User: The target is a TetR/AcrR family transcriptional regulator from Actinomycetes.

Target sequence: MADAAVELFSQGGYEAVSIEATAELLSVSRATLYRTVPTKEDLLGIVLDRLTGNLLVDARTLLEETTDPEEALLGMVRLQVDAAIETREYLAVLFGGHGLQTDVYKRWQEWSRDYEALWTTAVTRAMKAGVLKWDDPRITTRLLLGMVIWVSRWYRPSEGFTANEIANAAVHLISSHRAEE

Starting nanobody, numbered sequentially along the chain: QVQLQESGGGTVQPGGSLKLSCSAAPEGISLIYRMGWFRQAPGQEREFVAGIVRNSGLAYYADSVKGRFTISRDNAMNAVYLQMNSVKAEDTAVYYCAATGPLGGPRDPDEWQYWGQGTQVTVSS

Folding the sequences together gives this model.
């Protein structure tokens, strides 16, 4: 079940994930599948768990492998821009009135707390190094995440912006030091 | 579909160096989130060696190769490279280039979708 939803998403993104497509891939009837996974929202919750889990692992690895505070901050922004683009079609489901099952939502909240903690580590390092102006690291983290997550709301592939261009612009906007300016 | 082609395998003495290359065909490049290298010695399961997130450039390694091997990318050429330094006899294996989308876990070969044919690396004195 989970593997089928993941495969469909990998082939065609959000729009490829459906009860009918999942049933076809698994060679079962829709009625059989409905007894196991009642909604498209349930399938999308599985995909969301994989995306968020992978993002957390990548963020942790980045902070472990990157000692320069400016490079670490840029890397965290790049990771989140990629995630914002990948999840842009999920946000109505995630935060709408017909959201995830309670247990999926609770896991997402725990993930969010852990992810914010990693971001706060990167932000605090950047502040201590003078890359960012000093302020409350938790407030700053939440504002930065809000700015970068908002990419999911305005990003359109047809406009031709790359994830790297967006990430570089975000870091440029928030950086406290400008050589030669 | 993603098509991957490895090159650069061969025989190297212990302590020596070797560079592996992998290119991805332009078709399907948009499906790729991670590229990396796995290896399989005779009688062993395929194991993770090194990976890289295509857009961000985040590189990561198995503990057994950290400090000795370096993965790098060239997104303009749709390519990744594995620089193998200070090789040991235990590095002898078939090395596979692999790729996966954003849902593939960073290190689990069962979660990686696209594989090259493999290239033999032999460390012998």
């Amino acid at each position: 079940m989970a593997d089928a939803a993941v495969e469909l998403f990998s082939q065609g993104g959000y729009e490829a994930v459906s009860i009918e497509a999942t049933a076809e891939l698994l060679s079962v009837s829709r009625a059989t599948l409905y007894r196991t996974v009642p909604t498209k929202e349930d399938l999308l919750g599985i995909v969301l768990d994989r995306l968020t889990g992978n993002l957390l692992v990548d963020a942790r690895t980045l902070l472990e492998e990157t000692t320069d505070p400016e490079e670490a901050l840029l890397g965290m922004v790049r990771l989140q821009v990629d995630a914002a683009i990948e999840t842009r079609e999920y946000l109505a489901v995630l935060f709408g009135g017909h959201g995830l099952q309670t247990d999926v939502y609770k896991r997402w909240q725990e993930w969010s707390r852990d992810y914010e903690a990693l971001w706060t580590t990167a932000v605090t390092r950047a502040m201590k190094a003078g890359v960012l102006k000093w302020d409350d690291p938790r407030i700053t983290t939440r504002l930065l995440l809000g700015m970068v997550i908002w990419v999911s709301r305005w990003y359109r592939p047809s406009e031709g912006f790359t994830a790297n261009e967006i990430a570089n612009a975000a870091v440029h906007l928030i950086s406290s030091h400008r050589a030669e300016e | 579909q993603v098509q991957l082609q490895e090159s650069g395998g061969g025989t190297v003495q212990p302590g020596g160096s070797l560079k592996l290359s992998c290119s991805a065909a332009p078709e399907g490049i948009s499906l790729i989130y991670r590229m990396g290298w796995f290896r399989q010695a005779p009688g062993q399961e395929r194991e993770f060696v090194a990976g890289i997130v295509r857009n961000s450039g985040l590189a990561y390694y198995a503990d057994s190769v950290k400090g000795r091997f370096t993965i790098s990318r060239d997104n303009a050429m749709n390519a990744v490279y594995l620089q193998m330094n200070s090789v040991k006899a235990e590095d002898t294996a078939v090395y596979y280039c692999a790729a996966t989308g954003p849902l593939g876990g960073p290190r689990d070969p069962d979660e990686w979708q696209y594989w090259g044919q493999g290239t033999q690396v032999t460390v012998s004195s």

Model: Every structure and every change in binding here comes from computation, not measurement.

User: The first round is V53I/D108N. The binder's V53, in CDR2, grazes target D58, while D108, in CDR3, makes no lasting contact. Does this variant hold the target more tightly?

Model: The predictions say yes, and it becomes the running best. I53 rests against D58, while N108 stays out of steady contact. The longer isoleucine may fill a gap, but neither swap can be credited alone.

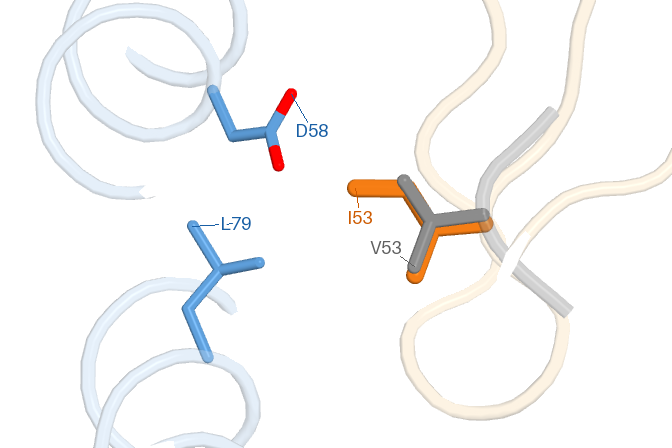
V53I beside target D58 and L79, with the old side chain gray, the new one orange and target residues blue. These views use one predicted model apiece and draw its polar contacts as dashes; the text follows the consensus of the predictions, so the two can differ.

User: The binder's Q113, in CDR3, brushes target S10. I'm curious whether Q113R leaves the target more firmly bound.

Model: No, about as firmly in the model, so Q113 stays. The arginine forms a salt bridge with target E7, but surrounding water may make such a pairing worth little.

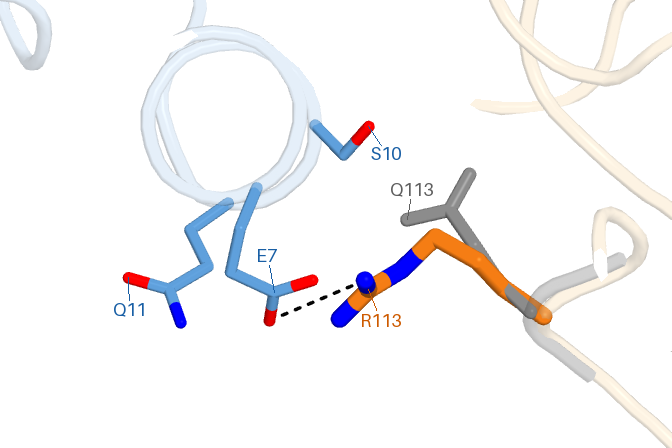
Q113R with target E7, S10 and Q11.

User: In CDR2, I53 meets target D58, and the binder's L58 lies against target D58, T61 and L62. Does I53A/L58Y improve binding?

Model: No, a large regression is predicted, with no reliable placement on the target. Alanine may leave a hollow, or tyrosine may crowd the helix; the pair cannot tell us which.

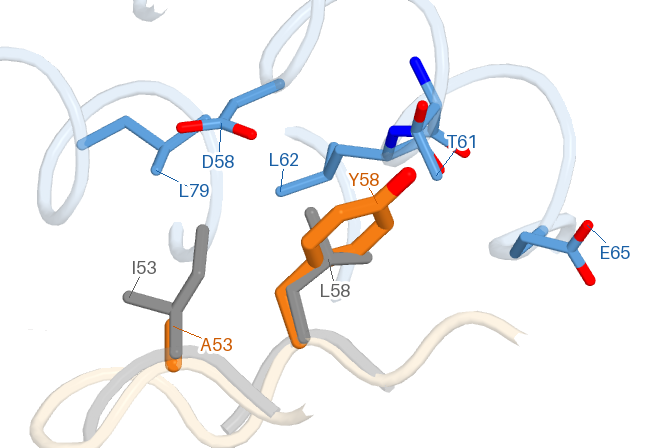
I53A/L58Y laid onto the earlier pose, near target D58, T61 and L62.

User: P102, in CDR3, contacts target L51 and E86, and its backbone hydrogen-bonds to target N54. Is complex formation favoured or disfavoured by P102S?

Model: Strongly disfavoured, by prediction, and no convincing complex emerges. Serine probably gives up both the ring's nonpolar contact and its stiffening of the loop.

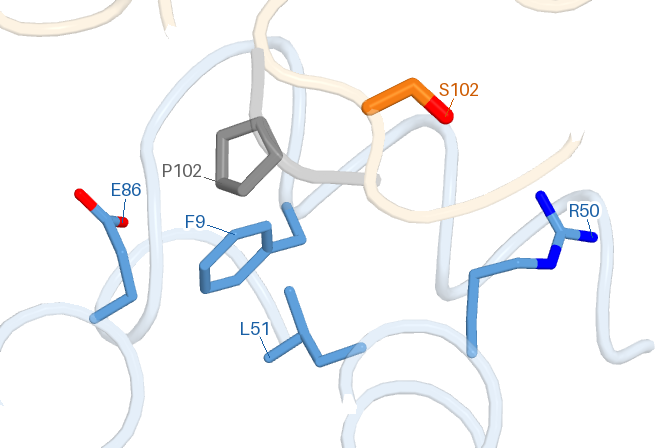
P102S laid onto the earlier pose, near target L51 and E86.

User: The binder's S56, in CDR2, sits against target R78, and Q113 skims target S10. What does S56R/Q113Y do to affinity?

Model: It sharply lowers predicted affinity and leaves the binding position uncertain. An arginine beside R78 could bring crowding and charge repulsion, though the tyrosine may also contribute.

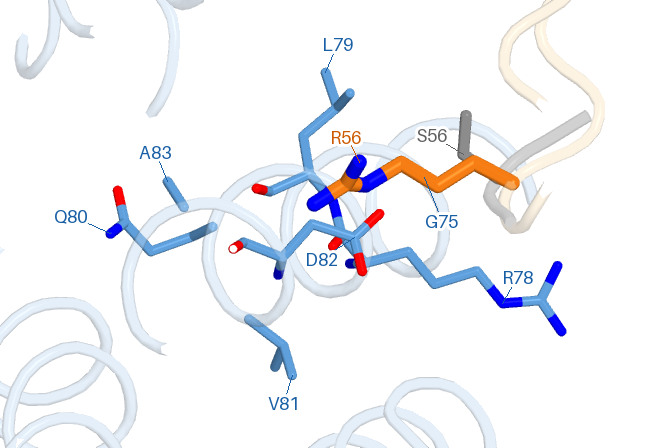
S56R laid onto the earlier pose, near target R78, L79 and D82.

User: P106, in CDR3, leans on target V57. Does the P106Y variant hold on more tightly?

Model: Seemingly not; its predicted grip loosens greatly, and it finds no dependable fit. A compact, rigid ring may suit this spot better than a bulky aromatic one.

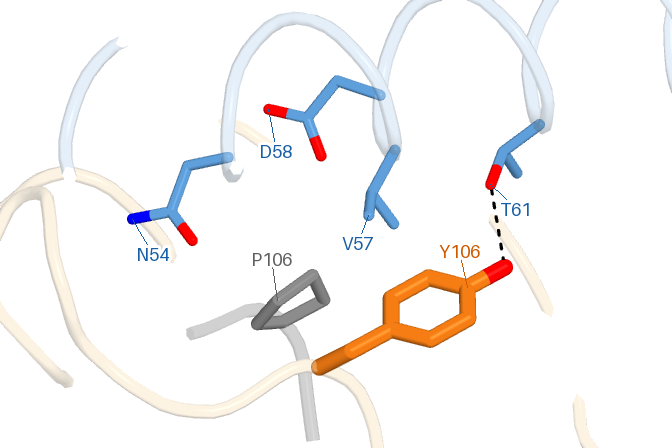
P106Y with target N54, V57, D58 and T61.

User: Y33, in CDR1, lies against target D82. Does Y33Q leave the target more firmly bound than the running best does?

Model: No, far less firmly in the model. Q33 only grazes target E86. Binder P102 also loses contact with target L51, and binder L103 loses its backbone hydrogen bond to target N54, suggesting that the tyrosine helps position CDR3.

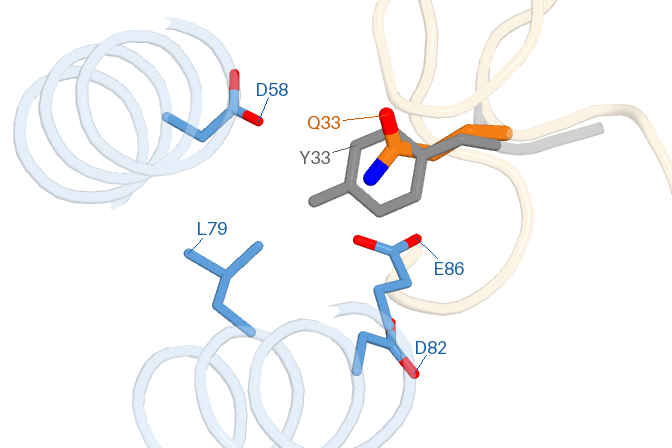
Y33Q with target D58, D82 and E86.

User: Is Y33E, replacing that same tyrosine by target D82, an improvement in binding?

Model: No, the computed result is a steep regression, without a trustworthy arrangement. Losing the ring may be enough, and a negative charge near D82 is unlikely to help.

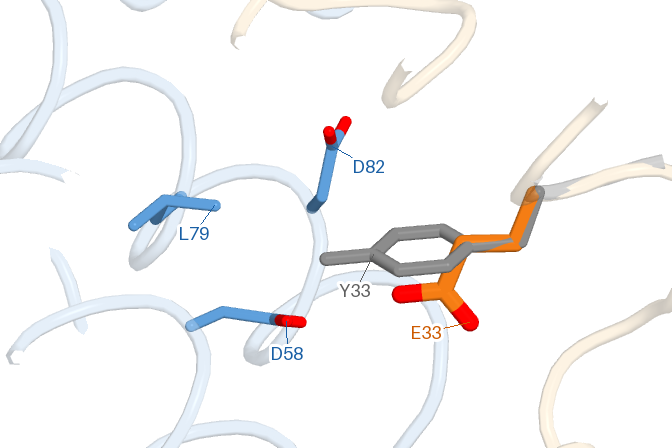
Y33E laid onto the earlier pose, near target D58, L79 and D82.

User: Binder P102 touches target L51, E86 and N54, while Y114, also in CDR3, brushes target S10. Does P102T/Y114H favour complex formation?

Model: It is predicted to disfavour it heavily, with no clear docking position. Losing the proline is the likelier cause, given P102S, but Y114H is not tested alone.

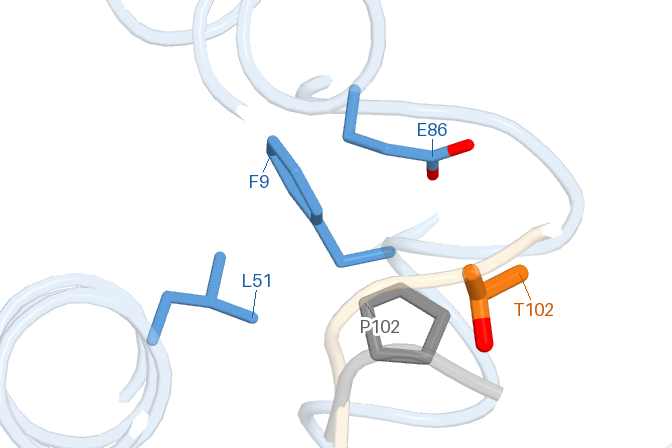
P102T with target F9, L51 and E86.

User: R34, in CDR1, forms a salt bridge with target D58. What does R34S do to affinity?

Model: Computed affinity drops steeply, and the model cannot place the binder with confidence. Serine is short and uncharged, so the loss of that bridge is a plausible cause.

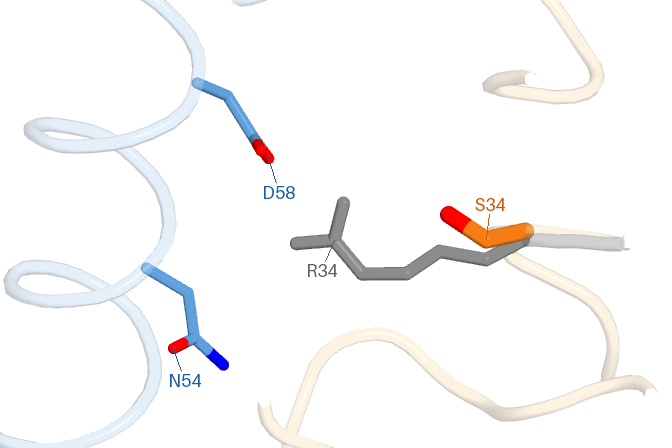
R34S laid onto the earlier pose, near target N54 and D58.

User: Binder S56 rests on target R78. Does the S56A variant grip more tightly?

Model: Seemingly yes, by prediction, making it the running best. A56 lightly touches target R78, L79 and D82, while binder Y33 loses its packing on D82. These contacts don't explain the gain, though shedding a hydroxyl may make the position easier to bury.

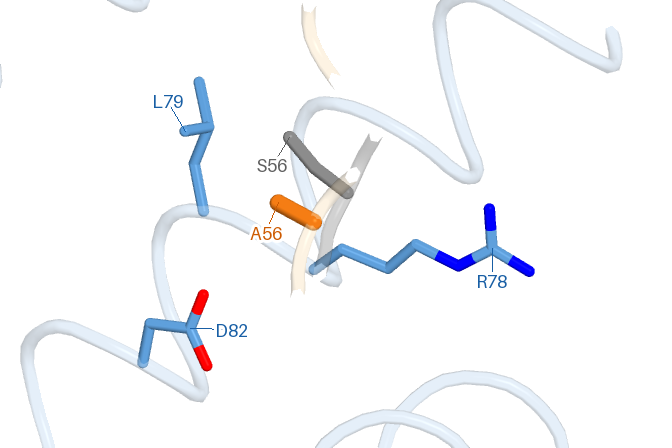
S56A with target R78, L79 and D82.

User: Binder Q113 just reaches target S10. I'd like to know whether Q113D leaves the target more firmly bound.

Model: No, less firmly in the model. D113 still skims S10, but binder P106 loses contact with target V57, and binder E111 loses its salt bridge to target R50. A negative charge near target E7 might push the loop out of place.

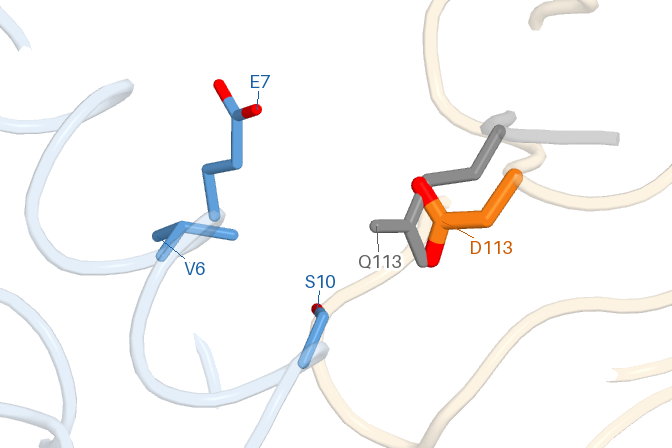
Q113D with target V6, E7 and S10.

User: E111, in CDR3, makes that salt bridge with target R50. Does E111I represent an improvement?

Model: No; predicted binding is neither better nor worse, so E111 stays. I111 brushes target D3 and R50, and both the bridge and binder L103's backbone hydrogen bond to target N54 disappear. The bridge therefore seems dispensable here.

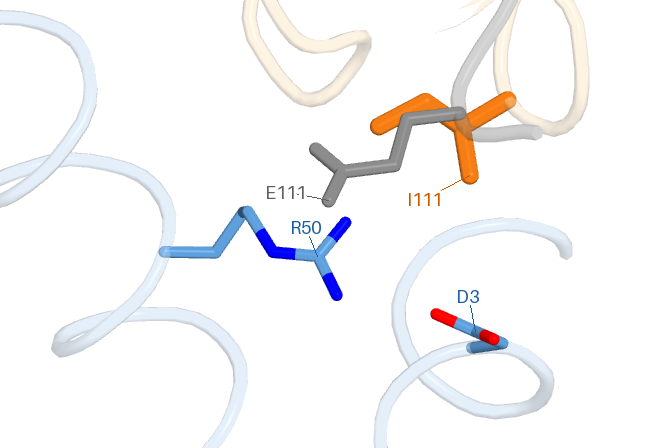
E111I with target D3 and R50.

User: L103, in CDR3, nestles among target V6, F9, R50 and L51, with backbone hydrogen bonds to R50 and N54. Is complex formation favoured or disfavoured by L103Y?

Model: Favoured, the model says, and this becomes the running best. Y103 keeps both backbone bonds and contacts target V6, V47, L51 and T87, although binder P102 loses its bond to N54. The larger ring probably fills this mostly hydrophobic pocket better.

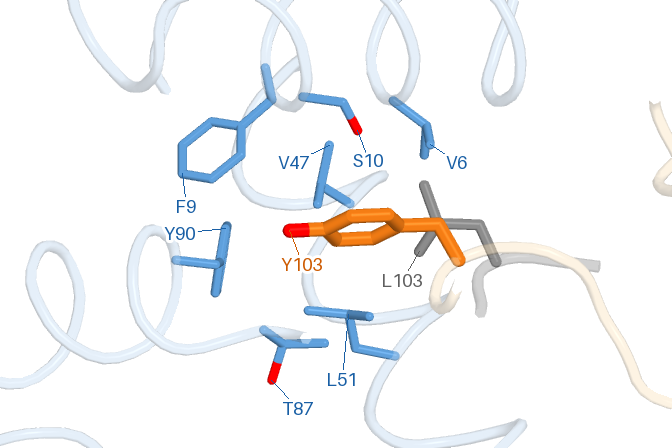
L103Y with target V6, F9, V47, L51 and T87.

User: Binder Y33 now lies against target E86. What does Y33T do to affinity?

Model: Predicted affinity falls a long way, and no credible complex forms. Like glutamine and glutamate, threonine lacks the broad ring that this position appears to need.

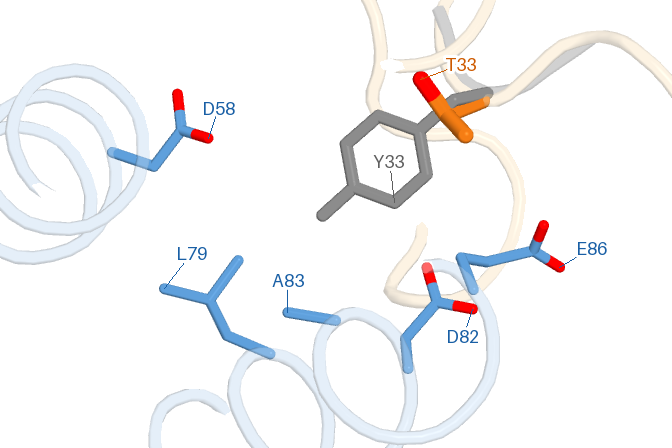
Y33T laid onto the earlier pose, near target D82 and E86.

User: Binder R34 still pairs with target D58. Does the R34Y variant hold on more tightly?

Model: Seemingly not; the modelled grip is much looser and the placement unresolved. Neither a small nor a large neutral residue stands in for arginine, which points to its positive charge.

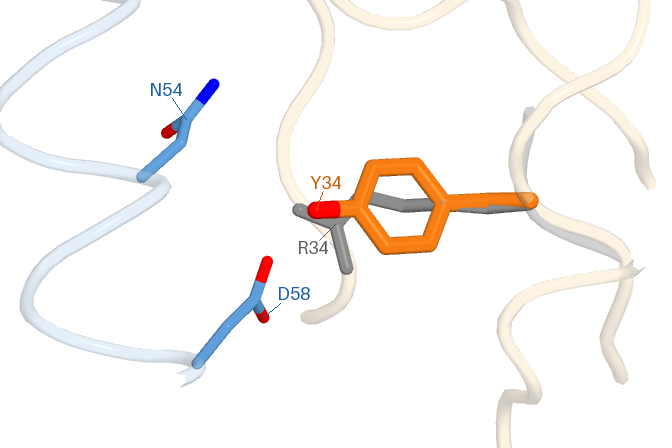
R34Y laid onto the earlier pose, near target N54 and D58.

User: Binder I53 touches target D58, and binder P106 touches target N54 and V57. Does I53Y/P106R leave the target more firmly bound?

Model: No, far less firmly by prediction, with no well-defined fit. Both swaps add bulk where the surfaces already meet, so either could be responsible.

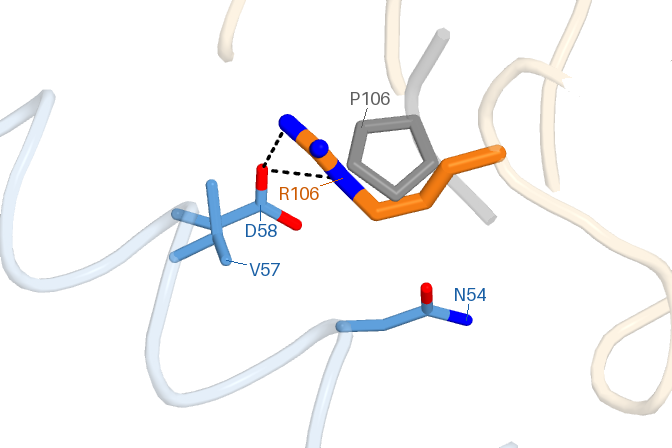
P106R with target N54, V57 and D58.

User: Binder P106 sits on target N54 and V57, while binder E111 lies along target R50 and pairs with its charge. Is P106V/E111D an improvement?

Model: No, a major regression is computed, and the docking is uncertain. Since E111I is tolerated and every variant lacking P106 fares badly, the proline is the stronger suspect, though the shorter aspartate cannot be cleared.

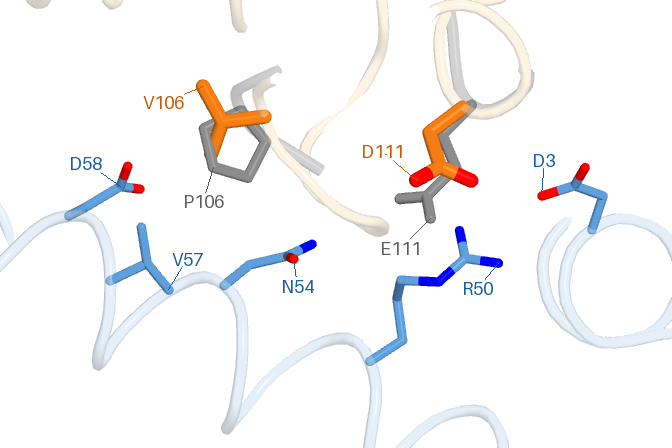
P106V/E111D laid onto the earlier pose, near target R50, N54 and V57.

User: Which design is best overall?

Model: The one carrying V53I/S56A/L103Y/D108N. It is predicted to bind far better than the start, with a confidently modelled interface.

Its sequence is: QVQLQESGGGTVQPGGSLKLSCSAAPEGISLIYRMGWFRQAPGQEREFVAGIIRNAGLAYYADSVKGRFTISRDNAMNAVYLQMNSVKAEDTAVYYCAATGPYGGPRNPDEWQYWGQGTQVTVSS

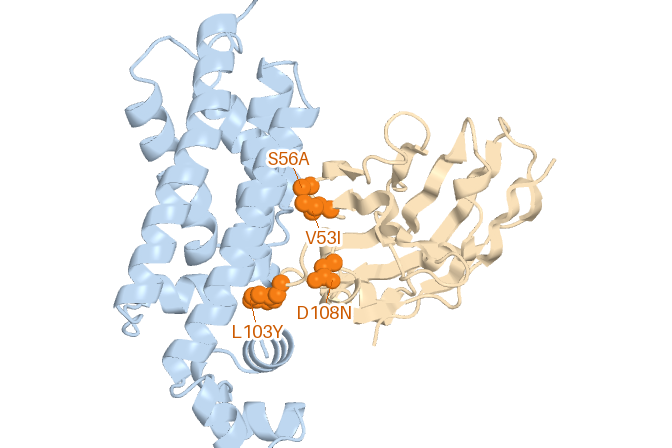
The final complex, with the target pale blue, the binder pale orange and side chains that differ from the start as orange spheres.

User: What does this target want from a binder?

Model: The predictions favour tyrosine at binder position 103, filling the pocket of target V6, V47, L51 and T87, while the loop's backbone bonds to target R50 and N54. They favour prolines at 102 and 106, probably to shape that loop, tyrosine at 33 against target E86, and arginine at 34 paired with target D58.

In CDR2, they favour a small alanine at 56, by target D82. Isoleucine at 53 and leucine at 58 cover target D58, although their evidence comes only from paired swaps. Binder N55 hydrogen-bonds to target D82 and framework K66 pairs with target E65, but neither is tested.

Salt bridges from binder positions 111 and 113 appear to add little. The predictions argue against replacing Y33, R34 or either proline, against aspartate at 113 and, more tentatively, against bulky residues at 53, 56 and 58.